Designing a minibinder against pyridoxamine 5'-phosphate oxidase

The surface this binder covers, on pyridoxamine 5'-phosphate oxidase from Methanomethylovorans, spans strands bearing nonpolar side chains, a loop and helix rich in hydroxyl and basic groups, and a stretch with several aromatic rings. The structures and outcomes here all come from computation, not from experiment.

The target sequence: MHEHEKEIEDLIGSIMAAELLAVLATKAPEYPYTNLVAFAATEDLKRLLFVTTRSTRKYLYLISDNRASLLIDNRSNSFIDFRDAVAINATGRVREADRENYSRLGDIYLRKHPYLRGFFSSDSSALMCMDVEKYIIVRDFQNVVELDM

The starting binder, 72 residues long: HSEEEDEELFEEFYERFEELFEEYEEENGLSPDEAERQDDLLLIAYVLMRNGDGPEAVVDEDGRPAVEPVPR

The binder meets the target with two helices. Each mutant adds one change to the best design so far and is compared with it.

Q: The binder's Asp33, in helix 2, forms a salt bridge with the target's Arg57. Does D33E improve predicted binding?

A: No, the prediction is a regression, and Asp33 stays. Glutamate keeps the salt bridge and also rests against Arg57. The contacts do not explain the loss, though a longer, more flexible side chain may cost more to hold still.

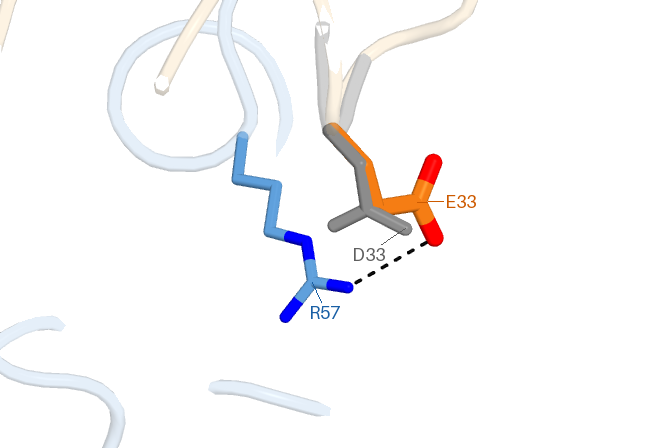
D33E beside the target's Arg57, with the old side chain gray, the new one orange and the target's residues blue. These views use one predicted model apiece and draw its polar contacts as dashes; the text counts only contacts that most of the models share.

Q: Leu43, in helix 2, lies against the target's strand residues Leu36 and Val37. Is L43V predicted to weaken binding?

A: Yes, greatly, and no reliable complex emerges. Valine is probably too short to reach this nonpolar patch, and its branching next to the backbone suits a helix less well.

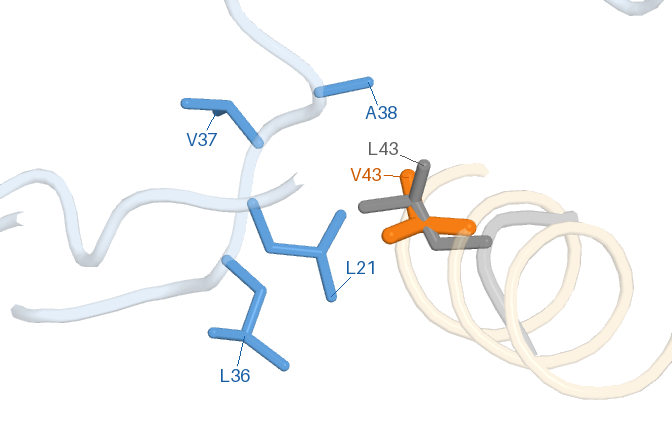
L43V with the target's Leu21, Leu36, Val37 and Ala38.

Q: Asp6, in helix 1, touches the target's Tyr115. Would D6K count as an affinity-maturing change in the model?

A: Yes, predicted affinity matures, and D6K joins the best design so far. Lysine still touches Tyr115, and the binder's Glu3 gains a hydrogen bond to that residue. A positive charge may suit both the aromatic ring and this very acidic helix.

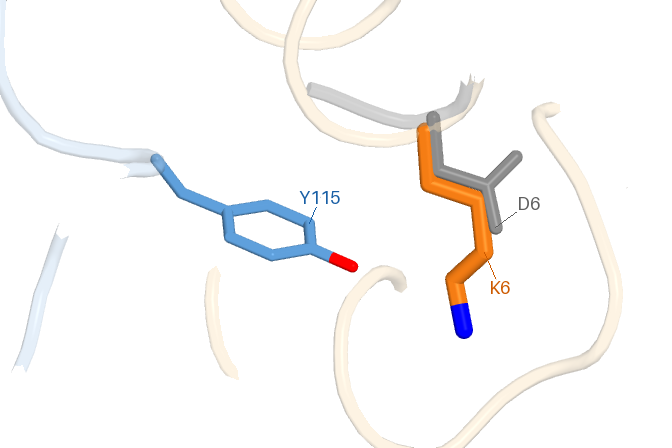
D6K next to the target's Tyr115.

Q: The binder's Glu36, in helix 2, hydrogen-bonds to the target's Tyr33 and the backbone of Arg57 and Lys58, forms a salt bridge with Lys58, and touches Asn35 and Thr56. Is E36D an improvement in computed binding?

A: No, it comes out about level, so Glu36 remains. Aspartate preserves those hydrogen bonds and the salt bridge, which probably explains the tolerance. Elsewhere, the binder's Pro32 gains a backbone hydrogen bond with the target's Arg57, while its Glu18 loses a hydrogen bond to the target's Ser122.

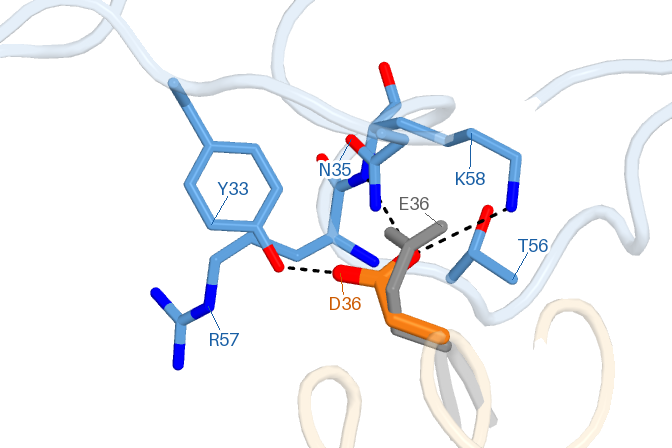
E36D among the target's Tyr33, Asn35, Thr56, Arg57 and Lys58.

Q: Arg50, in helix 2, contacts the target's Leu20 and Tyr115 and hydrogen-bonds to the backbone of Lys112. Does R50K make a weaker binder in the model?

A: No, predicted binding is essentially unchanged, and Arg50 is kept. Lysine retains only the Tyr115 contact, suggesting that the others contribute little.

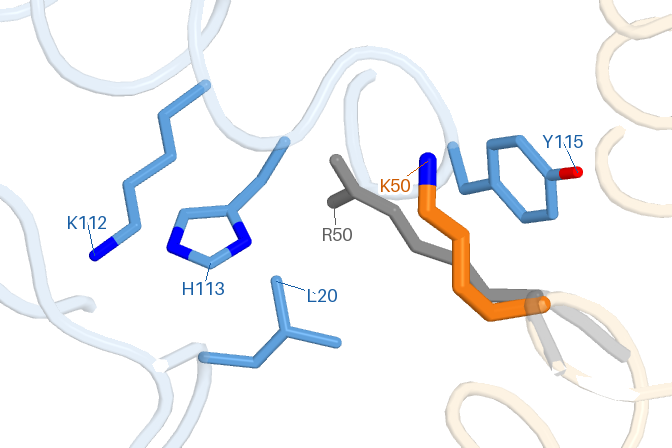
R50K with the target's Leu20, Lys112, His113 and Tyr115.

Q: Back to the binder's Glu36, with its hydrogen bonds and its salt bridge to the target's Lys58. Would E36S be expected to mature affinity?

A: No, computed affinity erodes sharply. Serine holds only the hydrogen bond to the Arg57 backbone, although the binder's Asp39 now touches the target's Thr56. Since aspartate is tolerated, the carboxylate seems to matter more than the exact length.

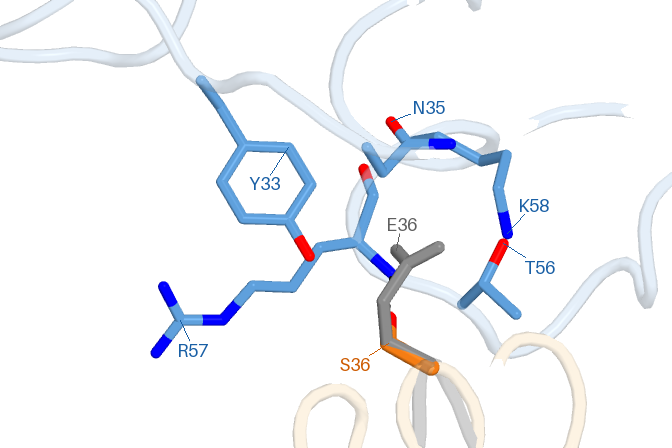
E36S among the target's Tyr33, Asn35, Thr56, Arg57 and Lys58.

Q: Met49, in helix 2, leans on the target's Tyr115. Does M49V improve modelled binding?

A: No, it is neither better nor worse, and Met49 stays. Valine reaches Tyr115 too, so a smaller nonpolar group apparently suffices.

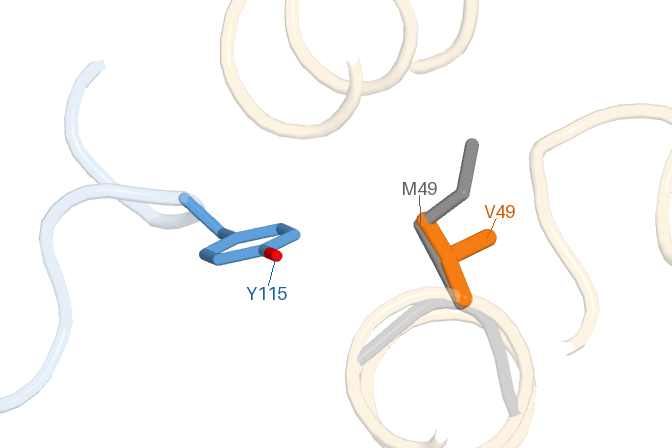
M49V beside the target's Tyr115.

Q: Tyr14, in helix 1, covers the target's Gly118 and Phe119. Is the Y14Q mutant expected to bind more weakly?

A: Yes, far more weakly, with no dependable placement on the target. Glycine leaves room for a flat ring to lie close to the target's helix and meet Phe119, and flexible, polar glutamine probably cannot fill that role.

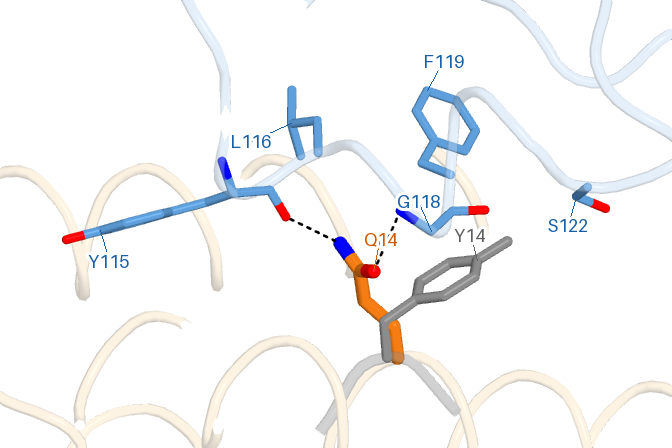
Y14Q with the target's Tyr115, Leu116, Gly118, Phe119 and Ser122.

Q: Asp40, in helix 2, only grazes the target's Leu36. Would D40V mature predicted affinity?

A: No, the prediction falls steeply, and the binder finds no convincing position. So faint a contact does not explain this. Valine may crowd the interface or disturb the binder's own helix.

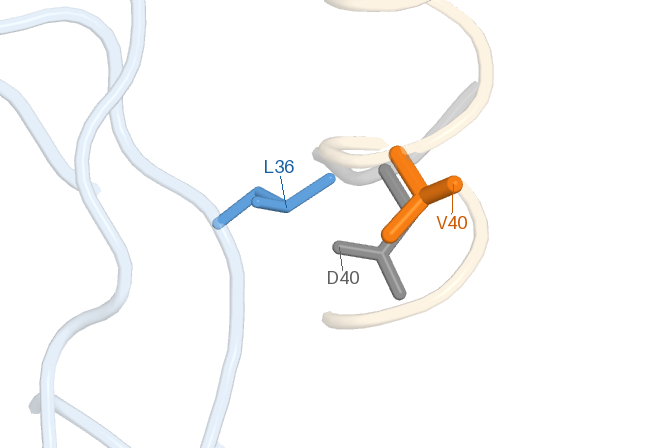
D40V near the target's Leu36.

Q: Glu7, in helix 1, sits against the target's Pro114 and Tyr115. Does E7L represent an improvement in predicted binding?

A: No, the two designs are about equal, so E7L is not adopted. Leucine touches the same residues. Making this position nonpolar is apparently not enough by itself.

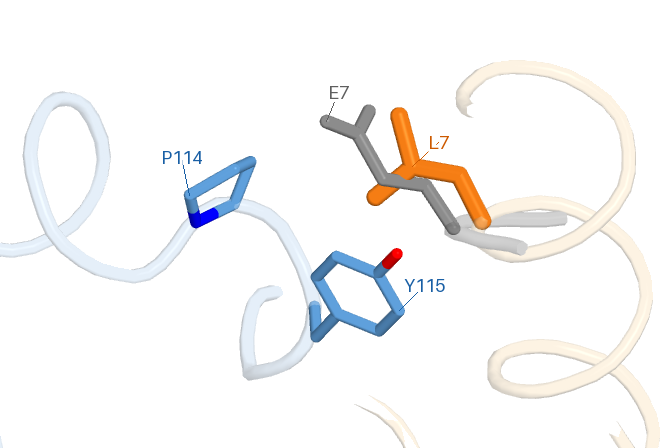
E7L beside the target's Pro114 and Tyr115.

Q: The binder's Lys6 rests against the target's Tyr115. Does K6L weaken computed binding?

A: Yes, it is weaker, and Lys6 stays. Leucine still meets Tyr115. The binder's Asp39 gains a hydrogen bond to the target's Thr52, while its Arg50 loses the one to the Lys112 backbone. Lysine's advantage over both aspartate and leucine points toward its positive charge.

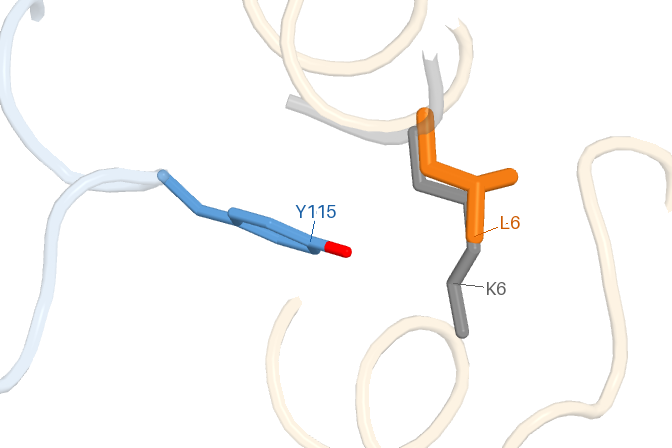
K6L next to the target's Tyr115.

Q: Ala35, in helix 2, fits against the target's loop residues Ser55 and Thr56. Is A35P affinity-maturing in the model?

A: No, predicted affinity drops heavily, and no trustworthy complex forms. Proline lacks the backbone NH that a helix uses for hydrogen bonding, so it likely distorts helix 2 right at the interface.

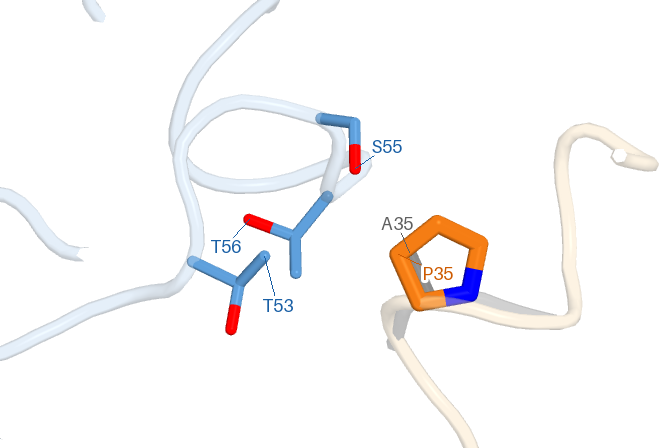
A35P with the target's Thr53, Ser55 and Thr56.

Q: Return to the binder's Glu7, against the target's Pro114 and Tyr115. Does E7I improve binding in the prediction?

A: Yes, this is an improvement, and the best design so far now carries both D6K and E7I. Isoleucine touches the same pair, and the binder's Glu3 now also nestles against Tyr115. As leucine brings no gain, the likely reason is shape, with isoleucine's branch fitting these rings better.

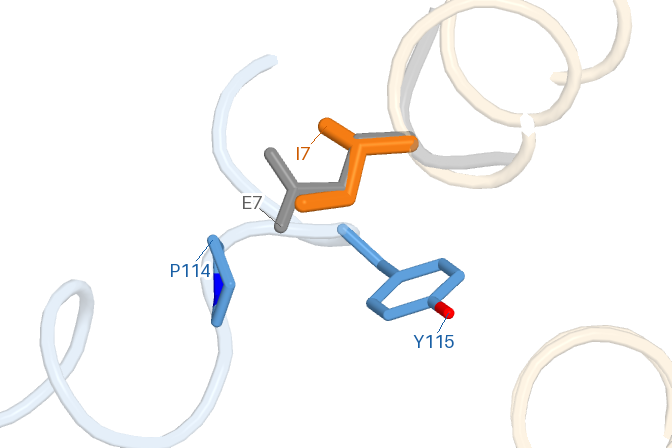
E7I beside the target's Pro114 and Tyr115.

Q: Consider the binder's Met49 again, in contact with the target's Tyr115. Is M49F predicted to make a weaker binder?

A: No, modelled binding holds about steady, and methionine is retained. Phenylalanine also contacts Tyr115. With valine equally tolerated, size seems to matter little here.

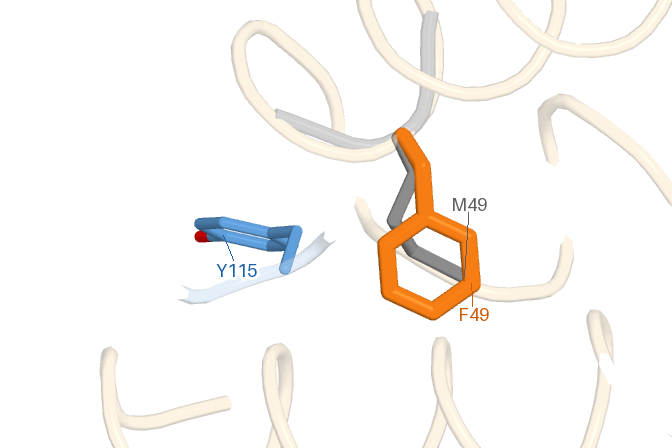
M49F beside the target's Tyr115.

Q: The binder's Lys6 still lies along the target's Tyr115. Would K6R be expected to mature affinity?

A: No, predicted affinity stays flat, and Lys6 remains. Arginine keeps the contact and adds a hydrogen bond to Tyr115, with no clear benefit. This fits the idea that a long, positive side chain is what counts.

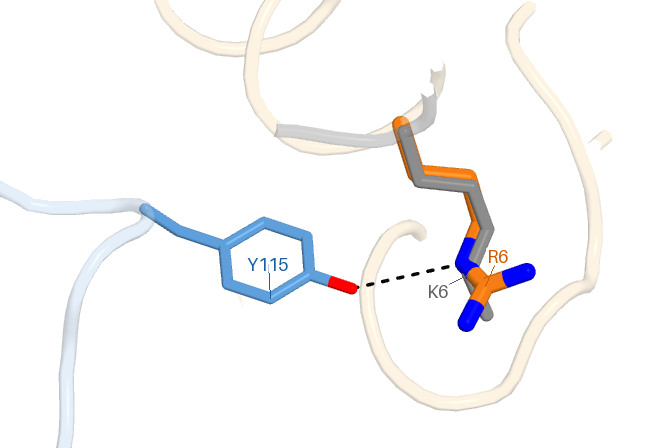
K6R next to the target's Tyr115.

Q: The binder's Ala35 presents its methyl group to the target's Ser55 and Thr56. Does A35G improve computed binding?

A: No, it is a large regression, leaving the binder's placement uncertain. Glycine removes the methyl contact and loosens the backbone. Both glycine and proline are poor helix formers, so alanine probably serves partly to keep helix 2 in shape.

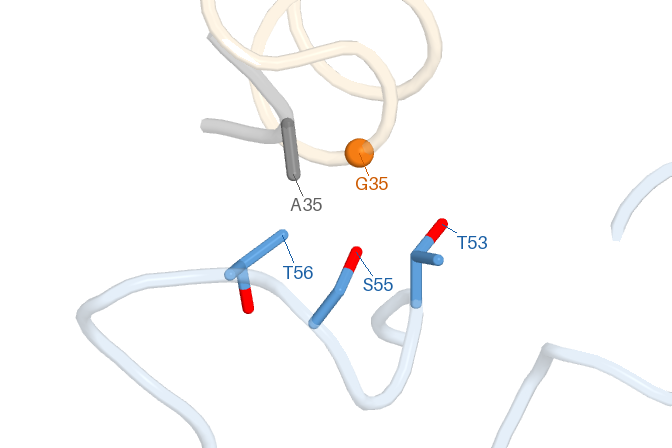
A35G with the target's Thr53, Ser55 and Thr56.

Q: His1, in the loop at the binder's N-terminus, has no lasting contact with the target. Does H1M weaken predicted binding?

A: No, it is predicted to bind more strongly, and H1M is carried forward. Methionine makes no stable contact either. The binder's Phe10 now touches the target's Leu116, and its Asp39 hydrogen-bonds to the target's Thr52. Meanwhile the binder's Val47 loses the target's Leu21, and its Arg50 loses the hydrogen bond to the Lys112 backbone. Any effect seems indirect, and the contacts give no clear cause.

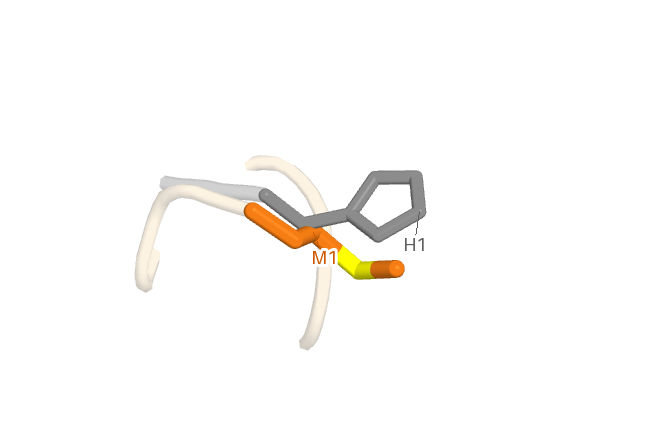
H1M, with no target residue close enough to be drawn.

Q: Pro32, at the start of helix 2, tucks against the target's Arg57 and Leu60. Would P32L count as affinity-maturing in the model?

A: No, computed affinity erodes severely, and no credible binding arrangement appears. Proline suits the first turn of a helix, and its compact ring may fit where leucine is too bulky.

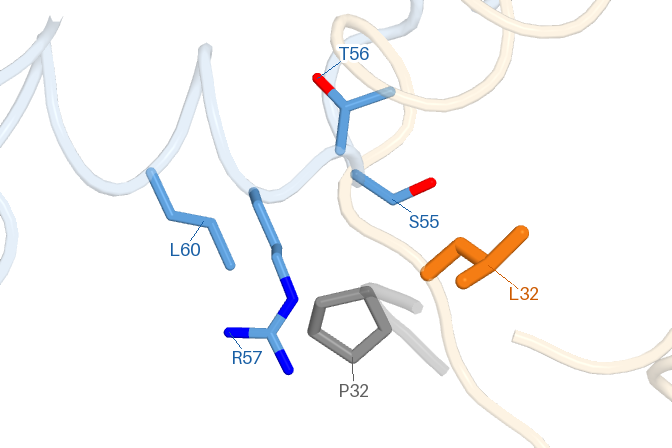
P32L overlaid on the earlier design's pose, with the target's Ser55, Thr56, Arg57 and Leu60.

Q: With E7I and H1M in place, the binder's Arg50 touches the target's Leu20 and Tyr115. Does R50K improve predicted binding in this setting?

A: No, it is again neither better nor worse, so Arg50 stays. Lysine keeps both contacts this time, and either long, basic side chain appears adequate.

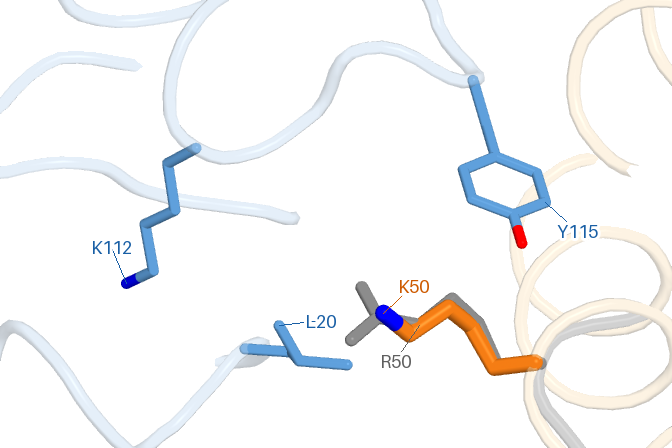
R50K with the target's Leu20, Lys112 and Tyr115.

The best design overall carries H1M, D6K and E7I. It is predicted to bind far better than the starting design, with a confidently modelled interface.

Its sequence: MSEEEKIELFEEFYERFEELFEEYEEENGLSPDEAERQDDLLLIAYVLMRNGDGPEAVVDEDGRPAVEPVPR

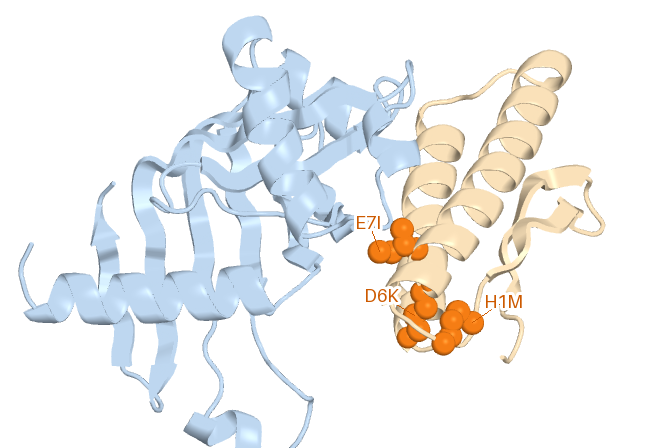
The whole final complex, with the target pale blue, the binder pale orange and the side chains that differ from the start as orange spheres.

What does this target want from a binder? On helix 2, the predictions favor compact Pro32 against the target's Arg57 and Leu60, Asp33 rather than glutamate for the salt bridge to Arg57, and helix-friendly Ala35 against Ser55 and Thr56. Binder position 36 wants a carboxylate, from glutamate or aspartate, facing the target's Tyr33 and Lys58. Position 43 wants leucine's reach toward the target's Leu36 and Val37. The binder's Asp39, Leu42 and Tyr46 also sit in the interface, meeting the target's Lys58, Phe119 and His113 respectively, but their importance is untested.

On helix 1, the predictions favor the ring of Tyr14 over the target's Gly118 and Phe119. The gains that involve direct contact lie around the target's Tyr115, with a long, positive side chain at binder position 6 and isoleucine at 7. Methionine is favored at position 1 for unclear reasons. Position 49 accepts nonpolar side chains of varied size, and position 50 takes arginine or lysine.

The predictions argue most strongly against leucine at binder position 32, proline or glycine at 35, serine at 36, glutamine at 14, and valine at 43 or at 40, even though Asp40 hardly meets the target.